The target is a putative TetR family transcriptional regulator from Rhodococcus.

Target sequence: MSTSDSVGGARAGKRTGRPRSLSEDDIVQAALADDLSTLTMPAVARRLGVSHSTIYRYFPDREALLRACVDHVARSMDWPDPELDWRELLLTFADRLWASFEQYPGLAQVELTVPGTPSGVVDGIETLVLSLHRQGFSTRDALLVVDFVAELTMTQFSMMGGLDDTVSPTDPRTAREAYQDSWRDSPVLAQALGDDSTWQGRGWMQDKLALVLDGLALRRL

Starting minibinder sequence: GMTAAEAEEIKNAAHREYRRVMKEHEDDDSEESIAARRRATRDFIPIRNFFNVLIAILRREEAQ

A model of the two together, with the target as the first chain:
């Protein structure tokens, strides 16, 4: 029997009934309970009542744990109905992805910065690509637009979420204030913005998405 | 001018530094460590986004 099968927990089960051992899913759920962008191995271990060296037996590093968190969320996410019309499919995908980022603080930043695509994400993307392919898009164009919509959503969410952060220790403004100040000084940019909508809520997310989908519609022709 | 390979190396170097900072702090839950990691993320994401676009443009030009 391989020594790699040993578990970090010190507790030995009885011969006829073992206590429930720590699982990868237990660790993932503990990590998801807090902000993923500031995740530490000691904080996860503390939530579970184990040593943080025990966590390392399941996940070799922080990125491995974060990738497992992304996989878990992807498998539980309310993916759009693959029977939706292609435009509604992509709009719903963006909205459901945004909702998942709202539900799990730090998730968007993790997806932008931790390399690799967990199988739950691959499976979800494949379903979207196959639906778009049935609707007349090449699989290449389908994958490209799904990838772009995901990137746009992650990037937009991350940017809007950072707008309340202080610019630096020496600049007391929020990032929102700094952007507004910079763009307000350009008559062209101020006119293009009109109001403050780009700096509130989801900002220009819906307008950016519409632009991309209009472009995709032309490629179908 | 810059090649796609050169642009990609700049992005990869920035990504390596970001990952080094995150790794260095993965066992540190102090407020100072959390703030440092938040700053590193804030600084890296615009670089990643800029170079991803630049790399895509350069690769398309080089393929022609």
């Amino acid at each position: 029997m391989s020594t790699s099968d040993s578990v970090g927990g010190a507790r030995a089960g009885k011969r006829t009934g073992r206590p429930r051992s720590l699982s990868e899913d237990d660790i993932v759920q503990a990590a998801l309970a807090d902000d993923l962008s500031t995740l530490t191995m000691p904080a996860v271990a503390r939530r579970l009542g184990v040593s943080h060296s025990t966590i390392y037996r399941y996940f070799p590093d922080r990125e491995a744990l974060l990738r497992a968190c992304v996989d878990h969320v992807a498998r539980s996410m309310d993916w759009p109905d693959p029977e939706l019309d292609w435009r509604e499919l992509l709009l719903t995908f963006a909205d459901r992805l945004w909702a998942s980022f709202e539900q799990y603080p730090g998730l968007a930043q993790v997806e932008l910065t931790v390399p690799g695509t967990p199988s739950g994400v691959v499976d979800g993307i494949e379903t979207l690509v196959l639906s778009l392919h049935r609707q007349g898009f090449s699989t290449r164009d389908a994958l490209l637009v799904v990838d772009f919509v995901a990137e746009l959503t992650m990037t937009q969410f991350s940017m809007m979420g950072g707008l309340d952060d202080t610019v630096s220790p020496t600049d007391p403004r929020t990032a929102r204030e700094a952007y507004q100040d910079s763009w307000r000084d350009s008559p062209v940019l101020a006119q293009a913005l009109g109001d403050d909508s780009t700096w509130q809520g989801r900002g220009w997310m819906q307008d950016k998405l519409a632009l991309v989908l209009d472009g995709l519609a032309l490629r179908r022709l | 001018g810059m090649t796609a390979a050169e642009a990609e190396e700049i992005k990869n170097a920035a990504h390596r530094e970001y990952r080094r900072v995150m790794k260095e702090h993965e066992d540190d839950d102090s407020e100072e460590s959390i703030a440092a990691r938040r700053r590193a993320t804030r600084d890296f994401i615009p670089i990643r986004n800029f170079f991803n676009v630049l790399i895509a443009i350069l690769r398309r030009e080089e393929a022609q």

All structures and binding outcomes described here are computed, not measured.

Problem: The starting binder is the first template, the design on which substitutions are made and against which they are judged. What do K23R and R42P do to it?

Solution: Predicted binding is far weaker. In the template, Lys23 on helix 1 only grazes the target's Asp61, and Arg42 on helix 2 has no steady partner. The new design cannot be placed reliably on the target. Proline lacks the backbone NH that a helix uses for hydrogen bonding, so distortion of helix 2 is a plausible cause, though neither substitution is tested alone. Both are dropped.

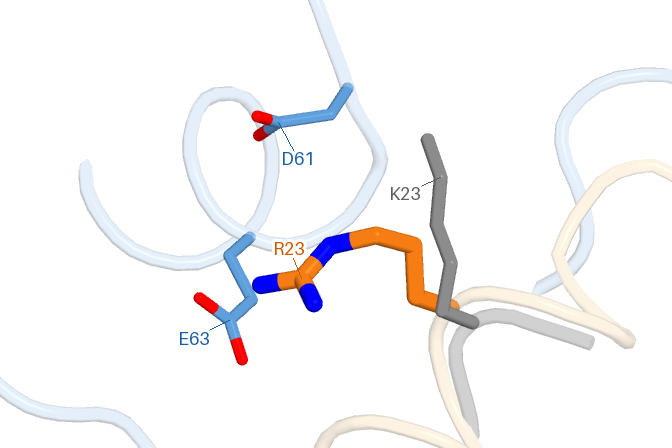
K23R near target Asp61 and Glu63, with the old side chain in gray, the new one in orange and target residues in blue. These views use one predicted model apiece and draw its polar contacts as dashes; the text follows the consensus of the predictions, so the two can differ.

Problem: How does a design with H15L, R19W, R37S and R42Y compare with the template?

Solution: It scores below the template, which stays. The binder's His15 and Arg37 originally hydrogen-bond to the target backbone at Thr113 and Leu39, respectively, while its Arg19 forms a salt bridge with target Glu63 and rests against Pro115. The new binding geometry is uncertain. A leucine side chain cannot hydrogen-bond, tryptophan has no charge and serine has little reach, so lost polar contacts may be responsible.

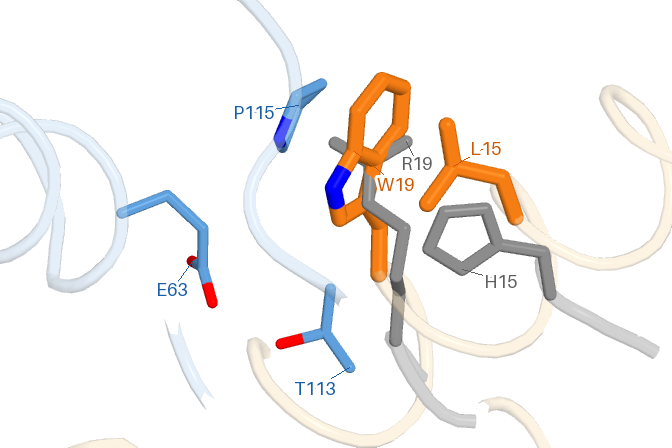
R19W and H15L beside target Glu63, Thr113 and Pro115.

Problem: What follows from combining M22R, F44Y, I45K and N49H?

Solution: This design is expected to be a much weaker binder and is set aside. The template's Phe44 and Ile45 both lie against target Thr113, whereas its Met22 and Asn49 make only glancing contacts. No dependable pose emerges for the variant. Putting a charge and a hydroxyl into a nonpolar patch could be costly, but the four effects cannot be separated.

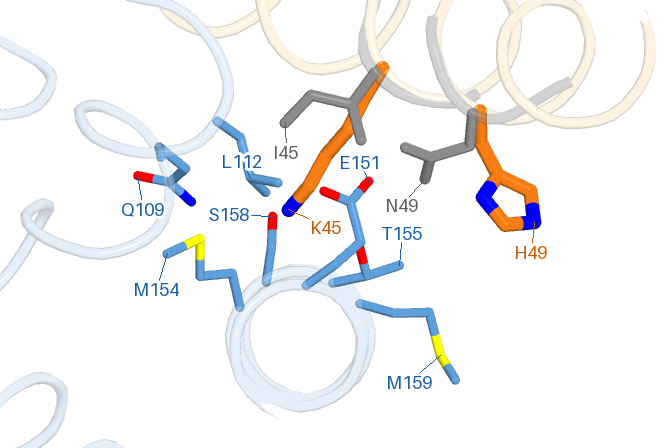
I45K and N49H overlaid on the template's pose, near target residues including Gln109, Leu112, Glu151 and Thr155.

Problem: R60E reverses a charge near the end of helix 2. What is the effect?

Solution: The substitution is predicted to improve binding and joins the template. Neither arginine nor glutamate makes a lasting contact with the target here, so contacts do not explain the gain. A change in the binder's overall charge balance is one possibility.

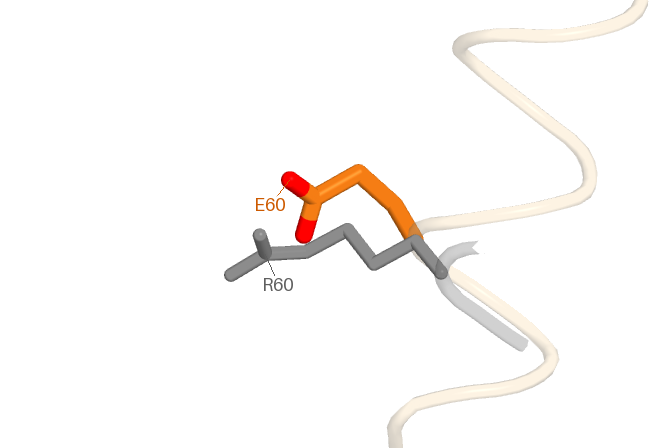
R60E, with no target residue close enough to draw.

Problem: With Glu60 in place, how does the binder respond to H25R and P46G?

Solution: The pair is expected to enhance affinity, and both are carried forward. Neither position 25 in helix 1 nor position 46 in helix 2 steadily engages the target, before or after. Elsewhere, binder Met22 stops packing against target Arg62, and binder Arg37 loses its hydrogen bond to target Leu39. The contacts thus offer no reason for the gain. Removing a proline may relieve strain in helix 2, although P46G is not tested separately.

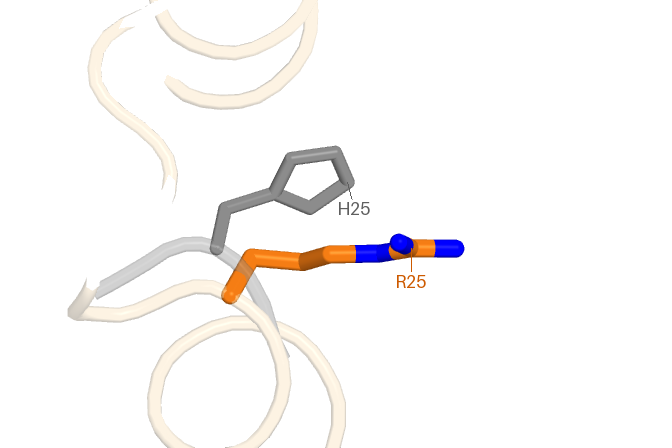
H25R, with no target residue within drawing range.

Problem: What happens when this template receives R19H and D27M?

Solution: Predicted binding is much weaker, so neither is kept. In the template, Arg19 pairs with target Glu63, and the loop residue Asp27 hydrogen-bonds to target His52 and Tyr56. The new contacts cannot be read with confidence. Histidine is shorter than arginine and mostly neutral, and methionine is a poor hydrogen-bond partner, so both polar attachments probably suffer.

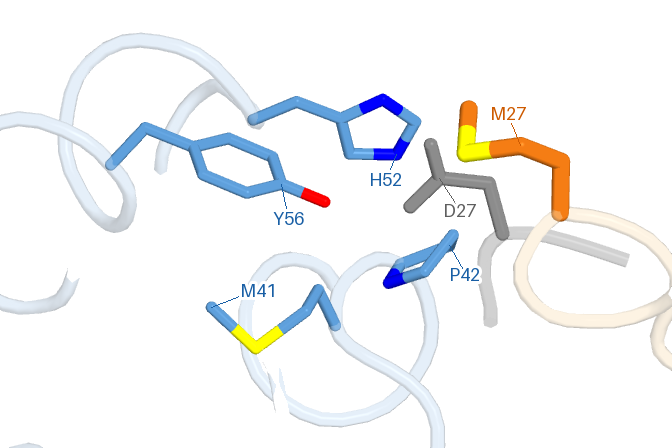
D27M with target Met41, Pro42, His52 and Tyr56.

Problem: Where does a design carrying H15Y, E26Y, R38S and R48L rank?

Solution: It scores far below the template and is discarded. Binder Glu26 normally hydrogen-bonds to target Tyr56 and to the backbones of Met41 and Arg62. Binder Arg48 bonds to the target's Leu112 backbone and forms a salt bridge with Glu151. The binder's His15 and Arg38 add contacts with target Thr113 and Thr38, respectively. The variant has no trustworthy pose, perhaps because so many attachments change at once.

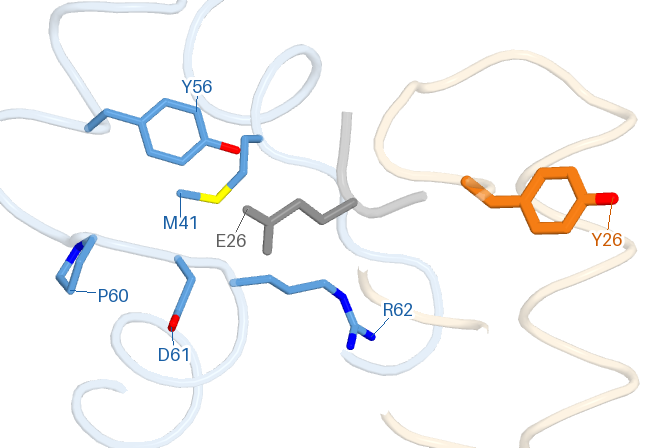
E26Y overlaid on the template's pose, among target Met41, Tyr56, Pro60, Asp61 and Arg62.

Problem: R42H and R48H exchange two arginines on helix 2 for histidines. How does the design fare?

Solution: The exchange is expected to reduce affinity sharply, and the template stands. Binder Arg42 has no stable contact to lose, but Arg48 reaches both Leu112 and Glu151 on the target. Although the variant's placement is unresolved, R48H is the likelier cause, since histidine has neither the length nor the dependable charge for that double role.

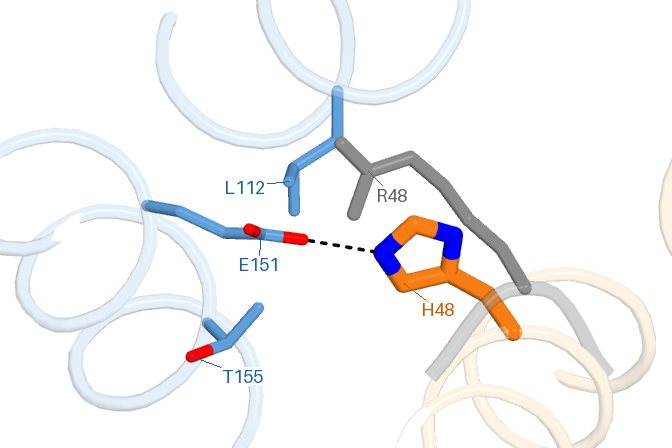
R48H facing target Leu112, Glu151 and Thr155.

Problem: What is the result of Y18R in helix 1 together with I34E in helix 2?

Solution: They are predicted to impair binding severely and are not retained. The template's Tyr18 leans on target Thr113, and its Ile34 on target Thr38. No clear binding mode is found afterward. Threonine offers a methyl group to ring and aliphatic surfaces, and charged side chains that prefer water may cover it poorly.

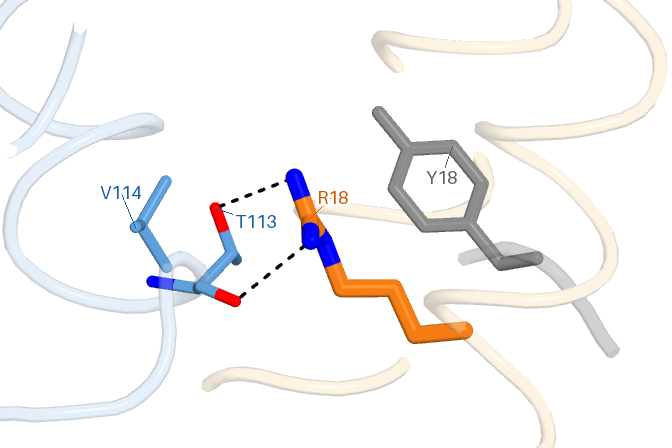
Y18R next to target Thr113 and Val114.

Problem: How does the single loop substitution D27S affect the binder?

Solution: Predicted binding is weaker, so Asp27 stays. The aspartate packs against and hydrogen-bonds to both His52 and Tyr56 of the target. Serine keeps a bond to Tyr56 and touches target Pro42, but no longer engages His52. A carboxylate, with two accepting oxygens, seems better suited to spanning these partners than one short hydroxyl.

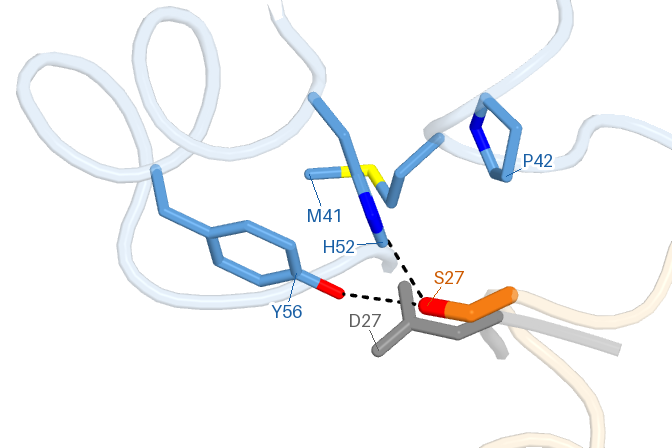
D27S alongside target Met41, Pro42, His52 and Tyr56.

Problem: What do E26D, D27Y, D28N and F44I do in combination?

Solution: The result is expected to be a far weaker binder, leaving the template unchanged. Binder Glu26 and Asp27 ordinarily share target Tyr56 as a hydrogen-bond partner, while binder Asp28 skims target Thr40 and binder Phe44 meets target Thr113. The new pose is too uncertain to interpret. Shortening residue 26 while enlarging its neighbor may upset the polar network, and losing the ring at 44 may add to the cost.

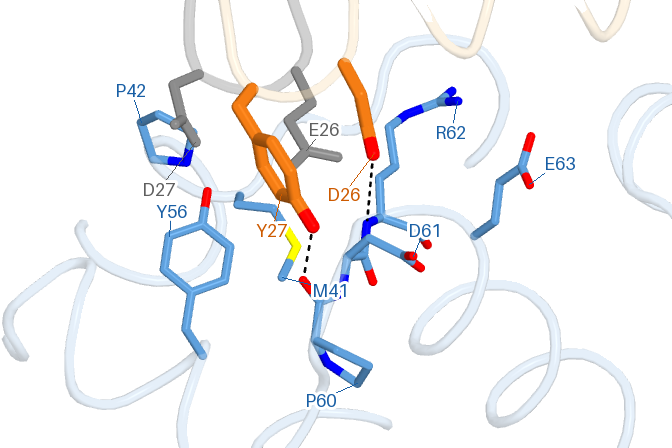
E26D and D27Y amid target residues including Met41, Pro42, Tyr56 and Arg62.

Problem: How does the template compare with a design bearing Y18G, R19A, E26Q and I34L?

Solution: The new design scores far below it and is dropped. Glycine and alanine remove the groups that meet target Thr113, Glu63 and Pro115. Glutamine takes away the charge beside target Tyr56, and leucine alters the shape presented to target Thr38. With no reliable model of the complex, any of these could contribute, as could glycine loosening helix 1.

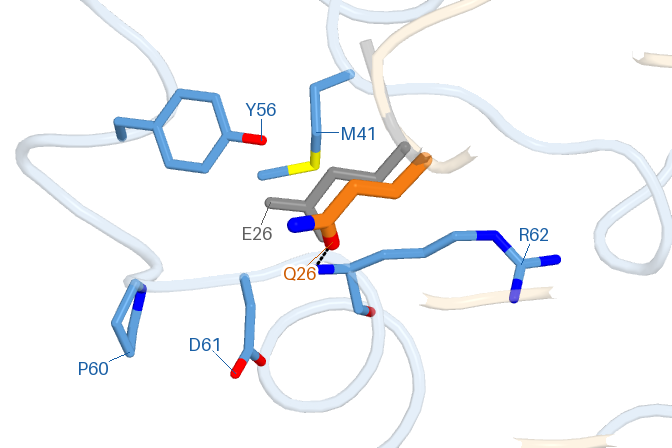
E26Q with target Met41, Tyr56, Pro60, Asp61 and Arg62.

Problem: H15I and K23E both fall on helix 1. What is their joint effect?

Solution: They are expected to reduce affinity greatly, and neither is adopted. The template's His15 hydrogen-bonds to the target's Thr113 backbone and sits against Pro115, while binder Lys23 brushes target Asp61. The variant's contacts are uncertain, but isoleucine cannot supply that hydrogen bond, and glutamate may be repelled by the target's Asp61 and Glu63.

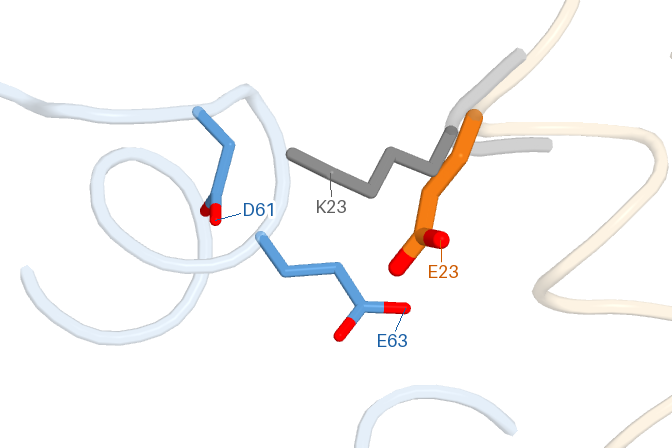
K23E near target Asp61 and Glu63.

Problem: What comes of making K23Y, R25H, R37M and R42N together?

Solution: Predicted binding is far stronger, and this design becomes the template. Binder Arg37 only grazes target Thr40, whereas Met37 nestles against target Thr38, Thr40 and Arg62. The binder's restored His25 and new Asn42 lightly touch target Thr40 and Asp165, respectively, and its Tyr23 has no steady partner. Binder Tyr18 also gains a hydrogen bond to target Thr113. Flexible, neutral methionine plausibly suits the two threonines and avoids a like charge near Arg62, but its share of the gain is not isolated.

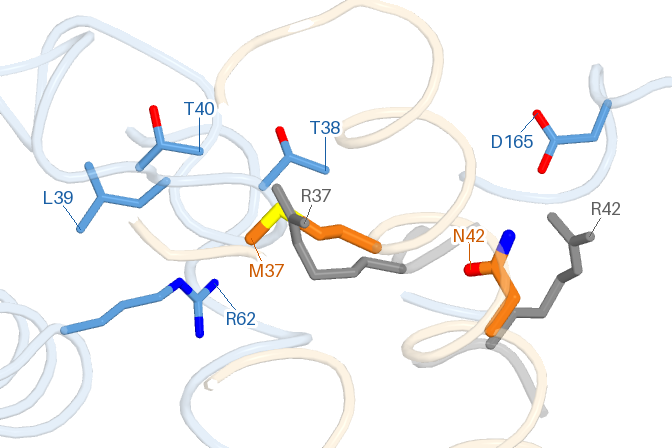
R37M and R42N with target Thr38, Leu39, Thr40, Arg62 and Asp165.

Problem: On this template, what does D27Y do alone?

Solution: It is predicted to impair binding, and Asp27 is retained. The new tyrosine still packs against and hydrogen-bonds to target Tyr56, but contact with target His52 disappears. Binder Glu26 also loses its bond to Tyr56, while binder Arg38 gains packing against target Thr38. As with serine, the missing link to His52 is a likely cause.

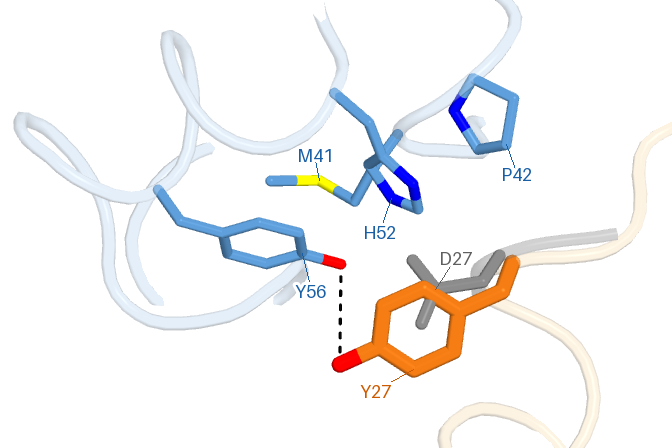
D27Y beside target Met41, Pro42, His52 and Tyr56.

Problem: Y23K returns position 23 to its starting residue. How does this design score?

Solution: It scores about level with the template, which keeps Tyr23. Lysine regains a faint contact with target Asp61 where tyrosine has no steady one. Binder Asn52 gains a hydrogen bond to target Glu151, and binder Glu26 loses its bond to target Tyr56. The tie suggests that K23Y contributes little to the earlier large gain, which more likely comes from among R25H, R37M and R42N.

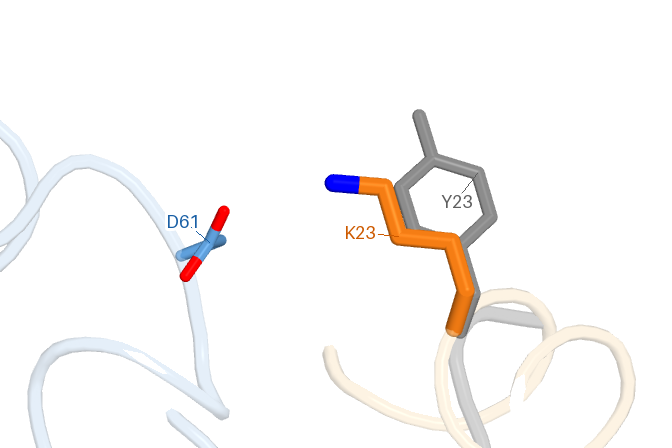
Y23K next to target Asp61.

The best design overall carries K23Y, R37M, R42N, P46G and R60E. Its interface is confidently modelled, and its predicted binding is far stronger than that of the starting binder.

Final sequence: GMTAAEAEEIKNAAHREYRRVMYEHEDDDSEESIAAMRRATNDFIGIRNFFNVLIAILREEEAQ

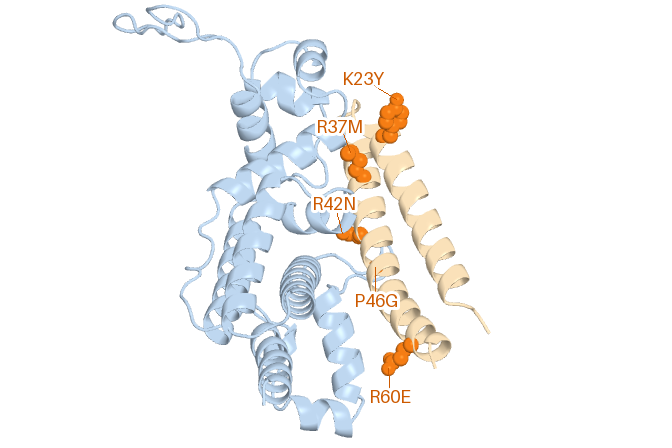
The whole final complex, with the target in pale blue, the binder in pale orange and side chains that differ from the start as orange spheres.

Against this target, the predictions favor an acidic cluster where the binder's first helix runs into its loop. Binder Glu26 engages target Met41, Tyr56 and Arg62, binder Asp27 spans target His52 and Tyr56, and binder Asp29 pairs with target Arg46. The evidence is cleanest at position 27, where aspartate scores above both serine and tyrosine in single substitutions. Long, positive side chains at binder positions 19 and 48 complement the target's Glu63 and Glu151.

Around target Thr113, the favored binder offers hydrogen bonds from His15 and Tyr18 and nonpolar packing from Phe44 and Ile45. Around target Thr38, it offers the nonpolar Ile34 and Met37. These preferences rest on modelled contacts and grouped substitutions, so each is less certain. Binder position 23 accepts lysine or tyrosine, and away from the interface glutamate is favored over arginine at 60.

The predictions argue against shortening or neutralizing the salt-bridging arginines, disturbing Glu26 and Asp27, or placing charges at the nonpolar packing positions. More tentatively, they favor keeping proline out of helix 2 and avoiding an acidic residue at position 23, beside the target's Asp61.